# Side-chain recognition in a minibinder for a GYD domain protein

The target was a GYD domain-containing protein from Betaproteobacteria.

Target sequence: MAVYMTKAKYSTQAFQGMLAKPSDREQATRALFDALGVSIHHLYFEISTGSVVVISEGTADQMACLGMVTGASGAFDSINATELISMNAMSAAMGTAQRIAQAYVSPNKS

Starting minibinder: SSESGLSPREVVRALFLSVARRLAEAFGGPAPPNADENFENFEEWLRANGIDIDDPEQVRRLQAATEAVRRRLEELRRRRSQ

Here is the predicted structure of the unmutated complex.
């Protein structure tokens, strides 16, 4: 299980379809994620890019299936995902990196 | 699934195109344009999620997960046709 930020930019054709027949994009997005088994933490629309932005939690396989469905749909000009870690996890990683750096610099130190 | 004649990447591409065809059939439209570009974007997606499509074992896991999602997509399609 990992946390991802997914950003999917709607195509011009998708926007034209939404203008012609507005639909509940939140419900549609949540239904897709539920069907894939991916848990949504946050769901927003980024106005400047025309993109759906989702903070979600799932397995790599579930995220691959999300990418396959959204990528194959033709509704999006681009789809990107980035794995996230919490700020606490980032701090812990810095502690581990510090230990490794200290050991590397002084391999004979006892 | 053409295990004897396809590389792992070619298997993933065939899966991707199969999903695209099913979505087009469900909505009564033509296949989406720019399939090659869409697949290249999907490859970047897989890489970002730690999936190596040159590894046959990872491809088999993706195939299995895709089958599970296929049934969910058929359910979504049925709901939309109501």
């Amino acid at each position: 299980m990992a946390v991802y930020m997914t950003k999917a930019k709607y195509s011009t054709q998708a926007f034209q379809g939404m203008l012609a027949k507005p639909s509940d994009r939140e419900q549609a997005t949540r239904a897709l994620f539920d069907a894939l088994g991916v848990s949504i933490h946050h769901l927003y629309f980024e106005i400047s890019t025309g993109s759906v932005v989702v903070i979600s939690e799932g397995t790599a396989d579930q995220m691959a299936c999300l990418g396959m469905v959204t990528g194959a749909s033709g509704a999006f000009d681009s789809i990107n995902a980035t794995e996230l870690i919490s700020m606490n996890a980032m701090s812990a990683a810095m502690g581990t990196a510090q230990r490794i750096a200290q050991a590397y610099v002084s391999p004979n130190k006892s | 699934s053409s295990e004897s004649g396809l590389s792992p990447r070619e298997v993933v591409r065939a899966l991707f195109l199969s999903v695209a065809r099913r979505l087009a059939e469900a909505f009564g439209g033509p296949a989406p344009p720019n399939a090659d570009e869409n697949f290249e974007n999907f490859e970047e997606w897989l890489r970002a999620n730690g999936i190596d499509i040159d590894d046959p074992e990872q491809v088999r896991r993706l195939q299995a997960a895709t089958e599970a999602v296929r049934r969910r997509l058929e359910e979504l399609r049925r709901r939309r046709s109501q």

All structures and outcomes were computed, not measured by experiment.

## 1. F42Y and R61Y

With F42Y and R61Y together, predicted binding was essentially unchanged, and the starting design remained the parent. Tyr42, in binder helix 2, lay against target Gly67 and Met68 as phenylalanine had, adding a hydrogen bond to the Ala64 backbone. Binder Trp45, however, shifted its contacts and lost its hydrogen bond to the target Met63 backbone, possibly offsetting that gain. Tyr61, like the arginine, only grazed target Asp61.

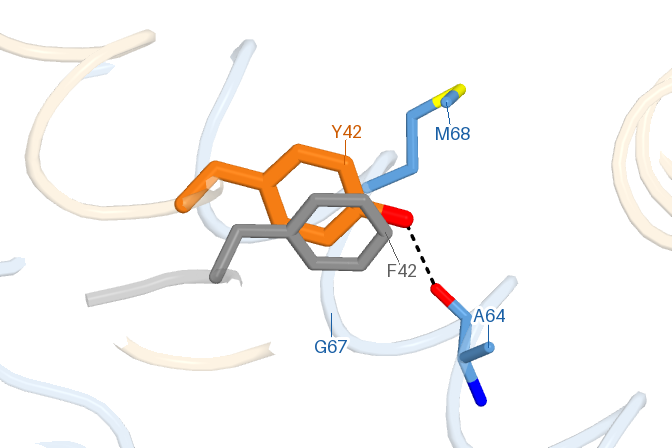
F42Y beside target Ala64, Gly67 and Met68, with the old side chain gray, the new one orange and target residues blue. Here and below, any dashes link polar atoms that lie close in one sampled model; only those that persist from model to model count as bonds in the text.

## 2. L15K and A65Q

The pair L15K and A65Q was predicted to destabilize the complex. Leu15 in binder helix 1 had touched target Met68, and Ala65 in helix 3 had touched target Asp61. The variant could not be placed reliably, and neither edit could be blamed alone.

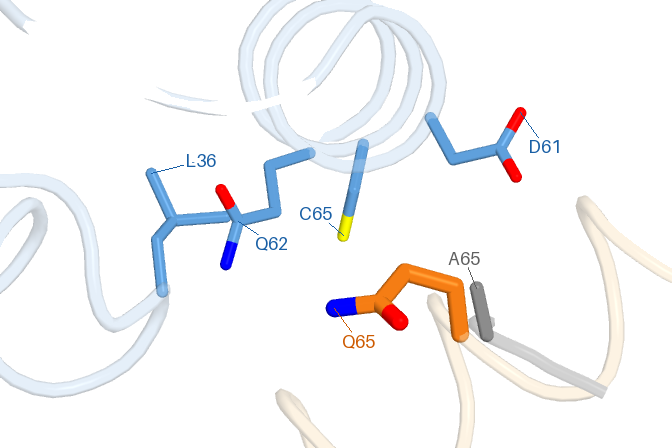
A65Q with target Leu36, Asp61, Gln62 and Cys65.

## 3. L15R

On its own, L15R reduced predicted binding. No dependable pose emerged, but a charged group was probably a poor substitute for leucine beside the nonpolar side chain of target Met68.

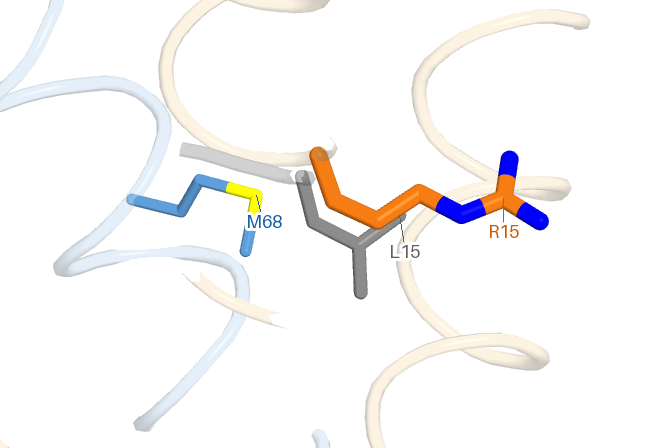
L15R next to target Met68.

## 4. F16M

The modelled interface deteriorated with F16M, and the binder's position became uncertain. The parent's Phe16, in helix 1, had rested on target Gly71 and Ala72. Methionine is also hydrophobic, so the result suggested that these small residues suited a flat, rigid ring better than a flexible chain.

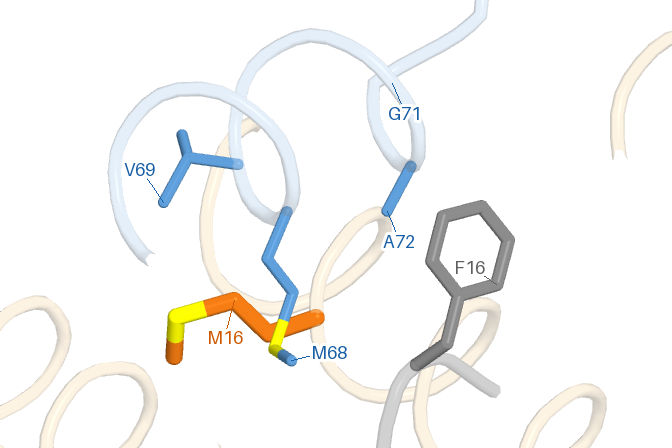
F16M, laid onto the parent's pose, with target Met68, Val69, Gly71 and Ala72.

## 5. F16H

F16H was expected to reduce affinity and gave no trustworthy pose. Histidine retained a ring, but a smaller, more polar one, presumably less suited to covering target Gly71 and Ala72.

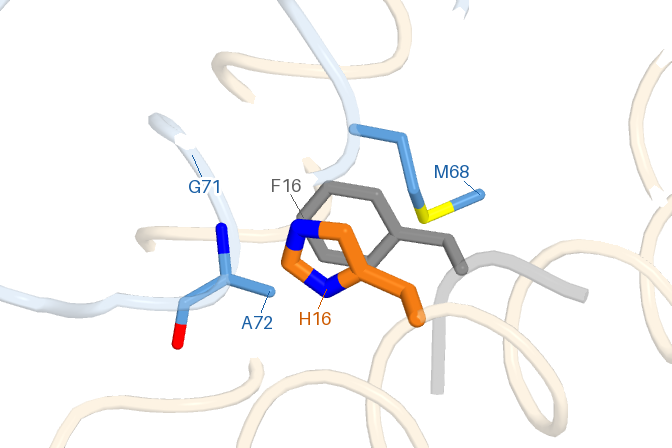
F16H near target Met68, Gly71 and Ala72.

## 6. F16Q

Predicted binding was also reduced by F16Q, again without a settled pose. Glutamine offered neither a ring nor much nonpolar surface. Taken together, the substitutions implied that this patch favored a side chain both aromatic and hydrophobic.

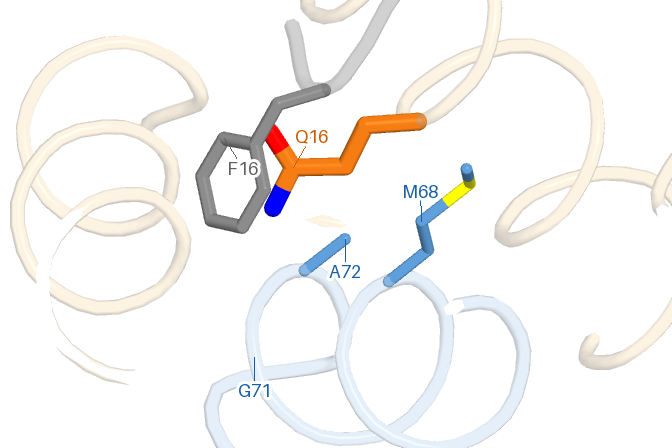
F16Q alongside target Met68, Gly71 and Ala72.

## 7. W45I

W45I was predicted to destabilize the complex. Binder Trp45 had spanned target Thr6, helical Met63, Leu66 and Gly67, and strand residues Ile79, Asn80 and Ala81, while hydrogen-bonding to the Met63 backbone. The variant's placement was unreliable, but short, branched isoleucine probably could not cover so broad a site.

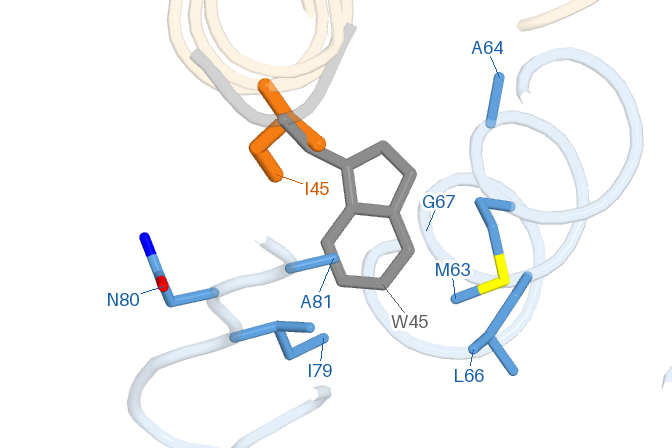
W45I with target Met63, Gly67, Ile79, Asn80 and Ala81.

## 8. L15Y and L46F

When L15Y was combined with L46F, the modelled interface deteriorated. The binder leucines had met target Met68 and Ala64, respectively. Either larger ring might have crowded the target helix, although without a credible pose the cause stayed unresolved.

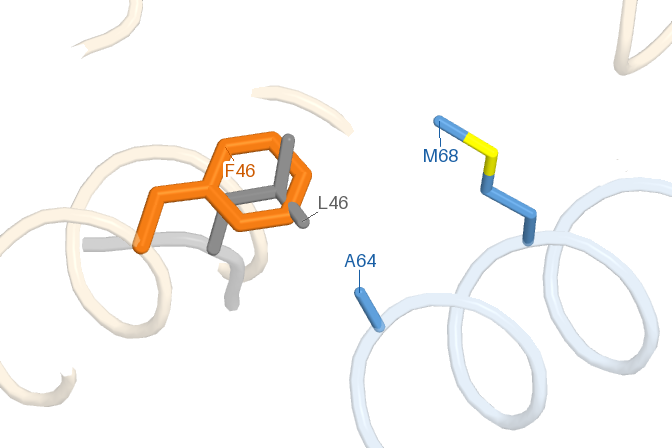
L46F beside target Ala64 and Met68.

## 9. N49Q and A65L

N49Q with A65L was expected to enhance affinity greatly, and this design became the parent. In binder helix 2, Asn49 had only skimmed the target, whereas the longer Gln49 reached Met63. Leu65 extended alanine's contact with target Asp61 to Gln62 and Cys65. Elsewhere, binder Phe16 gained target Met68, and binder Arg72 traded its contacts with target Leu36 for a salt bridge to Asp34. Both longer side chains plausibly filled vacant space, but their contributions could not be separated.

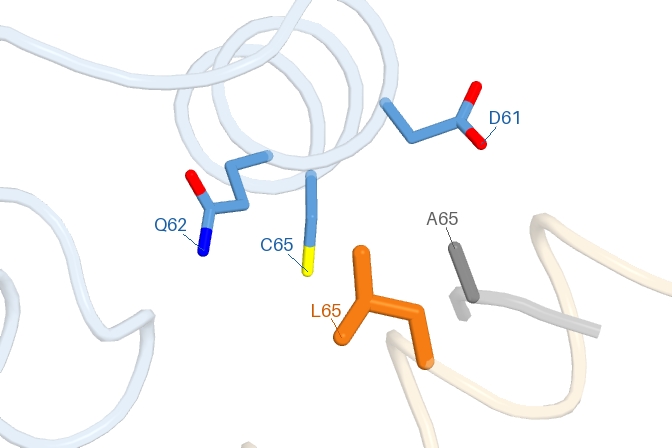
A65L with target Asp61, Gln62 and Cys65.

## 10. L15S and F42M

Predicted binding fell sharply with L15S and F42M. Ser15 scarcely reached target Met68, and Met42 kept that contact but lost Gly67. Binder Val19 also left Met68, and the salt bridge from binder Arg72 disappeared. The edits together appeared to thin the hydrophobic cover around Met68.

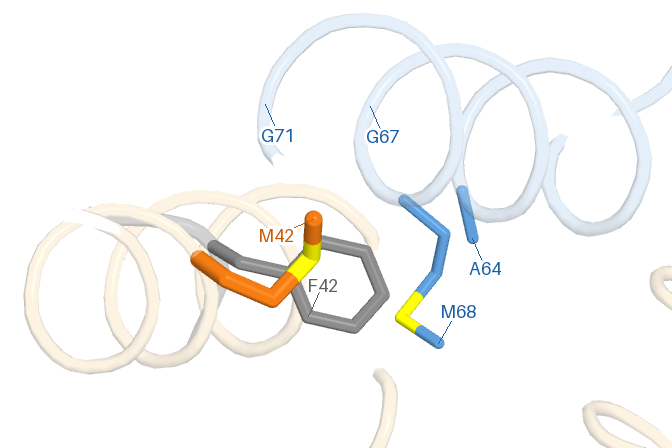
F42M near target Ala64, Gly67, Met68 and Gly71.

## 11. Q49Y

For Q49Y, predicted binding was reduced. The tyrosine lay against target strand residues Tyr4 and Ala81 but gave up glutamine's contact with Met63. The bulky ring seemingly fitted this edge of the site less well than a slender amide.

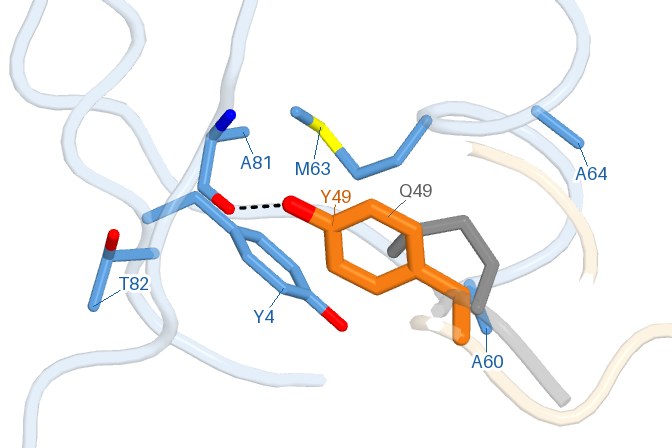
Q49Y with target Tyr4, Met63 and Ala81.

## 12. L46G and L76F

The combination of L46G and L76F was predicted to destabilize the complex severely. Gly46 lost leucine's contact with target Ala64, and glycine also tends to weaken helices. Phe76, in binder helix 3, reached target Gln27 and Ala31, where leucine had only brushed Ala31, but binder Arg72 lost its salt bridge. The new peripheral contacts apparently could not offset these losses.

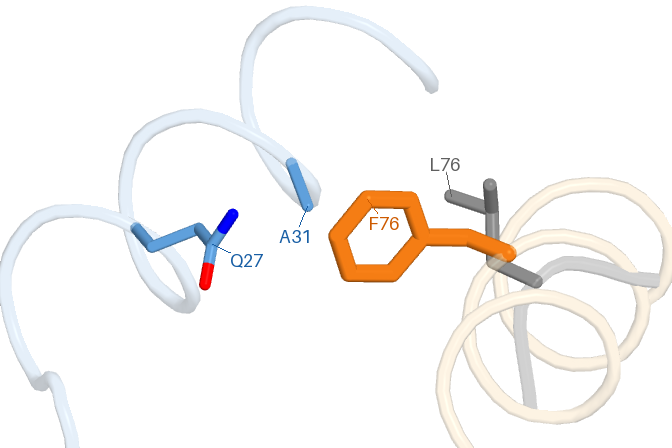
L76F beside target Gln27 and Ala31.

## 13. N38R

The modelled interface improved with N38R, which was carried into the new parent. Asn38, in binder helix 2, had hardly reached target Gly71 and Gly74. Arginine formed hydrogen bonds to the backbone of Gly71 and Ala72. Its length and positive charge likely suited the carbonyl groups exposed at the end of this target helix.

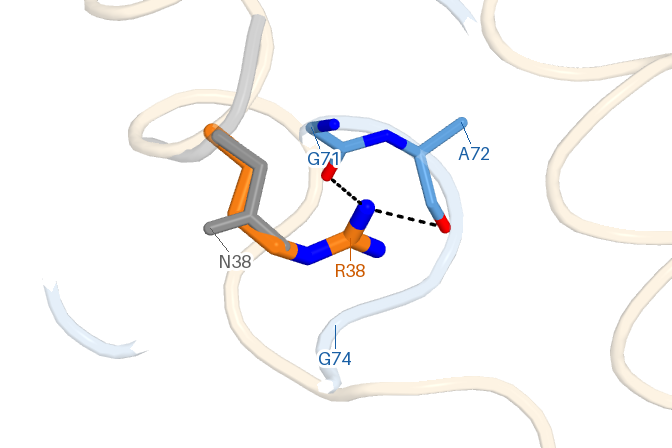
N38R with target Gly71, Ala72 and Gly74.

## 14. L62N

L62N was expected to reduce affinity greatly, and no convincing pose remained. Leu62, in binder helix 3, had nestled against target Ala64, Cys65 and Met68. Asparagine is similar in size, so the likely penalty lay in burying a polar amide among nonpolar neighbors.

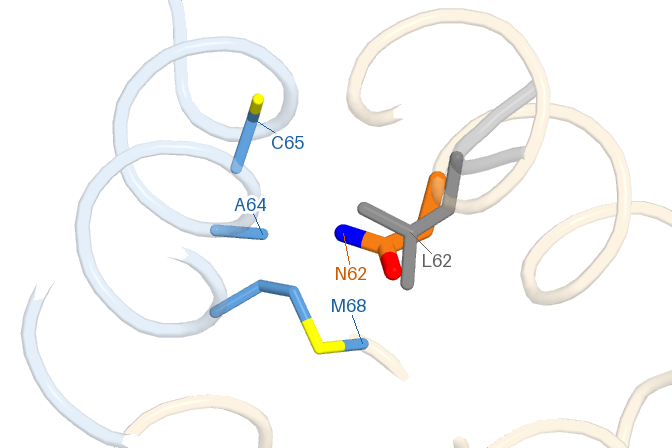
L62N near target Ala64, Cys65 and Met68.

## 15. V69K

V69K reduced predicted binding. In helix 3, the lysine kept valine's contacts with target Leu36 and Cys65 and hydrogen-bonded to the Leu36 backbone, but lost Ala35. Binder Arg38 and Asn41 gained backbone hydrogen bonds, while binder Leu62 lost target Ala64 and Cys65. The added polar contacts seemingly did not repay the disturbed hydrophobic fit.

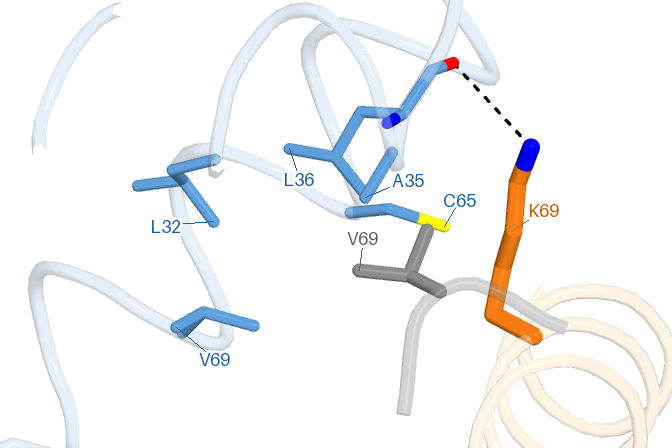
V69K with target Ala35, Leu36 and Cys65.

## 16. A35L and W45F

Together, A35L and W45F were predicted to stabilize the complex, and both passed into the new parent. Binder position 35 made no lasting target contact before or after. Phe45 preserved the contacts with target Met63, Gly67, Ile79, Asn80 and Ala81 while giving up tryptophan's hydrogen bond. Binder Arg38 and Gln49 gained hydrogen bonds to the backbones of target Phe76 and Ala81, respectively. The smaller ring may have let helix 2 settle differently, though an indirect effect of Leu35 could not be excluded.

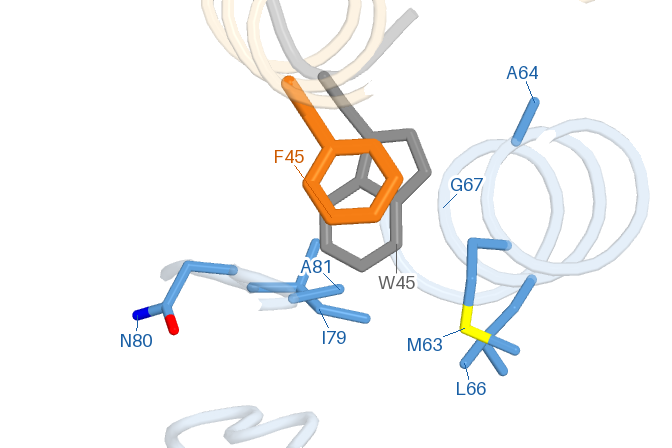
W45F with target Met63, Gly67, Ile79, Asn80 and Ala81.

## 17. Q49E and I51S

The modelled interface deteriorated with Q49E and I51S, so the parent was retained. Glu49 still touched target Met63, but its backbone hydrogen bond was to Ala64 instead of Ala81. Charged glutamate lacks glutamine's side-chain donor, which might explain the switch. Binder loop position 51 was marginal to the interface with either residue, and neither edit was tested alone.

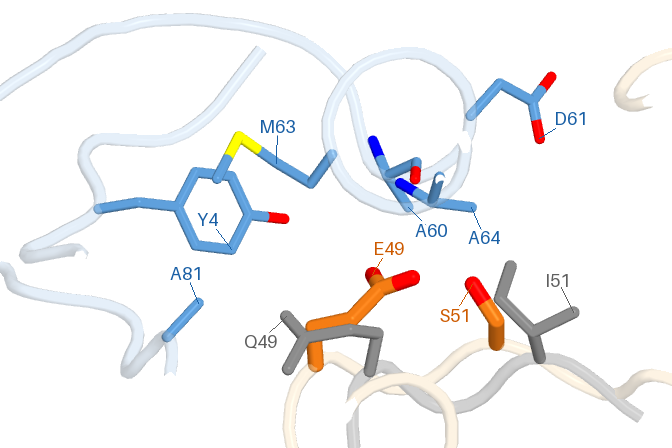
Q49E and I51S near target Ala60, Met63, Ala64 and Ala81.

## What the predictions favored

Design 16 was the best overall, carrying A35L, N38R, W45F, N49Q and A65L. Its interface was modelled with confidence, and its predicted binding was far better than that of the starting design.

Final minibinder: SSESGLSPREVVRALFLSVARRLAEAFGGPAPPNLDERFENFEEFLRAQGIDIDDPEQVRRLQALTEAVRRRLEELRRRRSQ

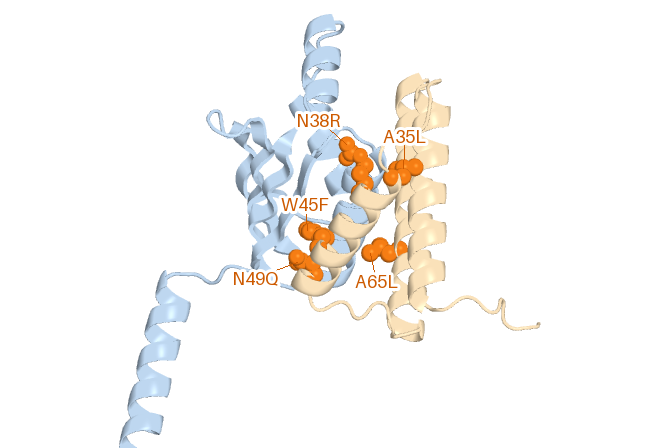
The final complex, with the target pale blue, the binder pale orange and side chains that differ from the start as orange spheres.

The predictions favored a hydrophobic center around target Met68, supplied by binder Leu15, Phe16, Val19, Phe42 and Leu62. Flat rings suited the glycine-bearing surfaces: phenylalanine at binder position 16, phenylalanine or apparently tyrosine at 42, and phenylalanine or tryptophan at 45, where the ring bridged helix and strand. The best design also placed aliphatic Leu46 against target Ala64, and Leu65 and Val69 against target Cys65.

At the rim, the predictions favored long polar side chains. Binder Arg38 and Gln49 bonded to the target backbone, while binder Arg61 and Arg72 formed salt bridges with target Asp61 and Asp34, respectively.

The changes to avoid were charged or polar replacements at binder positions 15, 16, 62 and 69, loss of the ring at 16 or 45, and tyrosine at 49. Paired edits also cautioned, less directly, against methionine at 42, glycine or phenylalanine at 46 and glutamate at 49. New hydrogen bonds appeared to help only when the hydrophobic fit was preserved.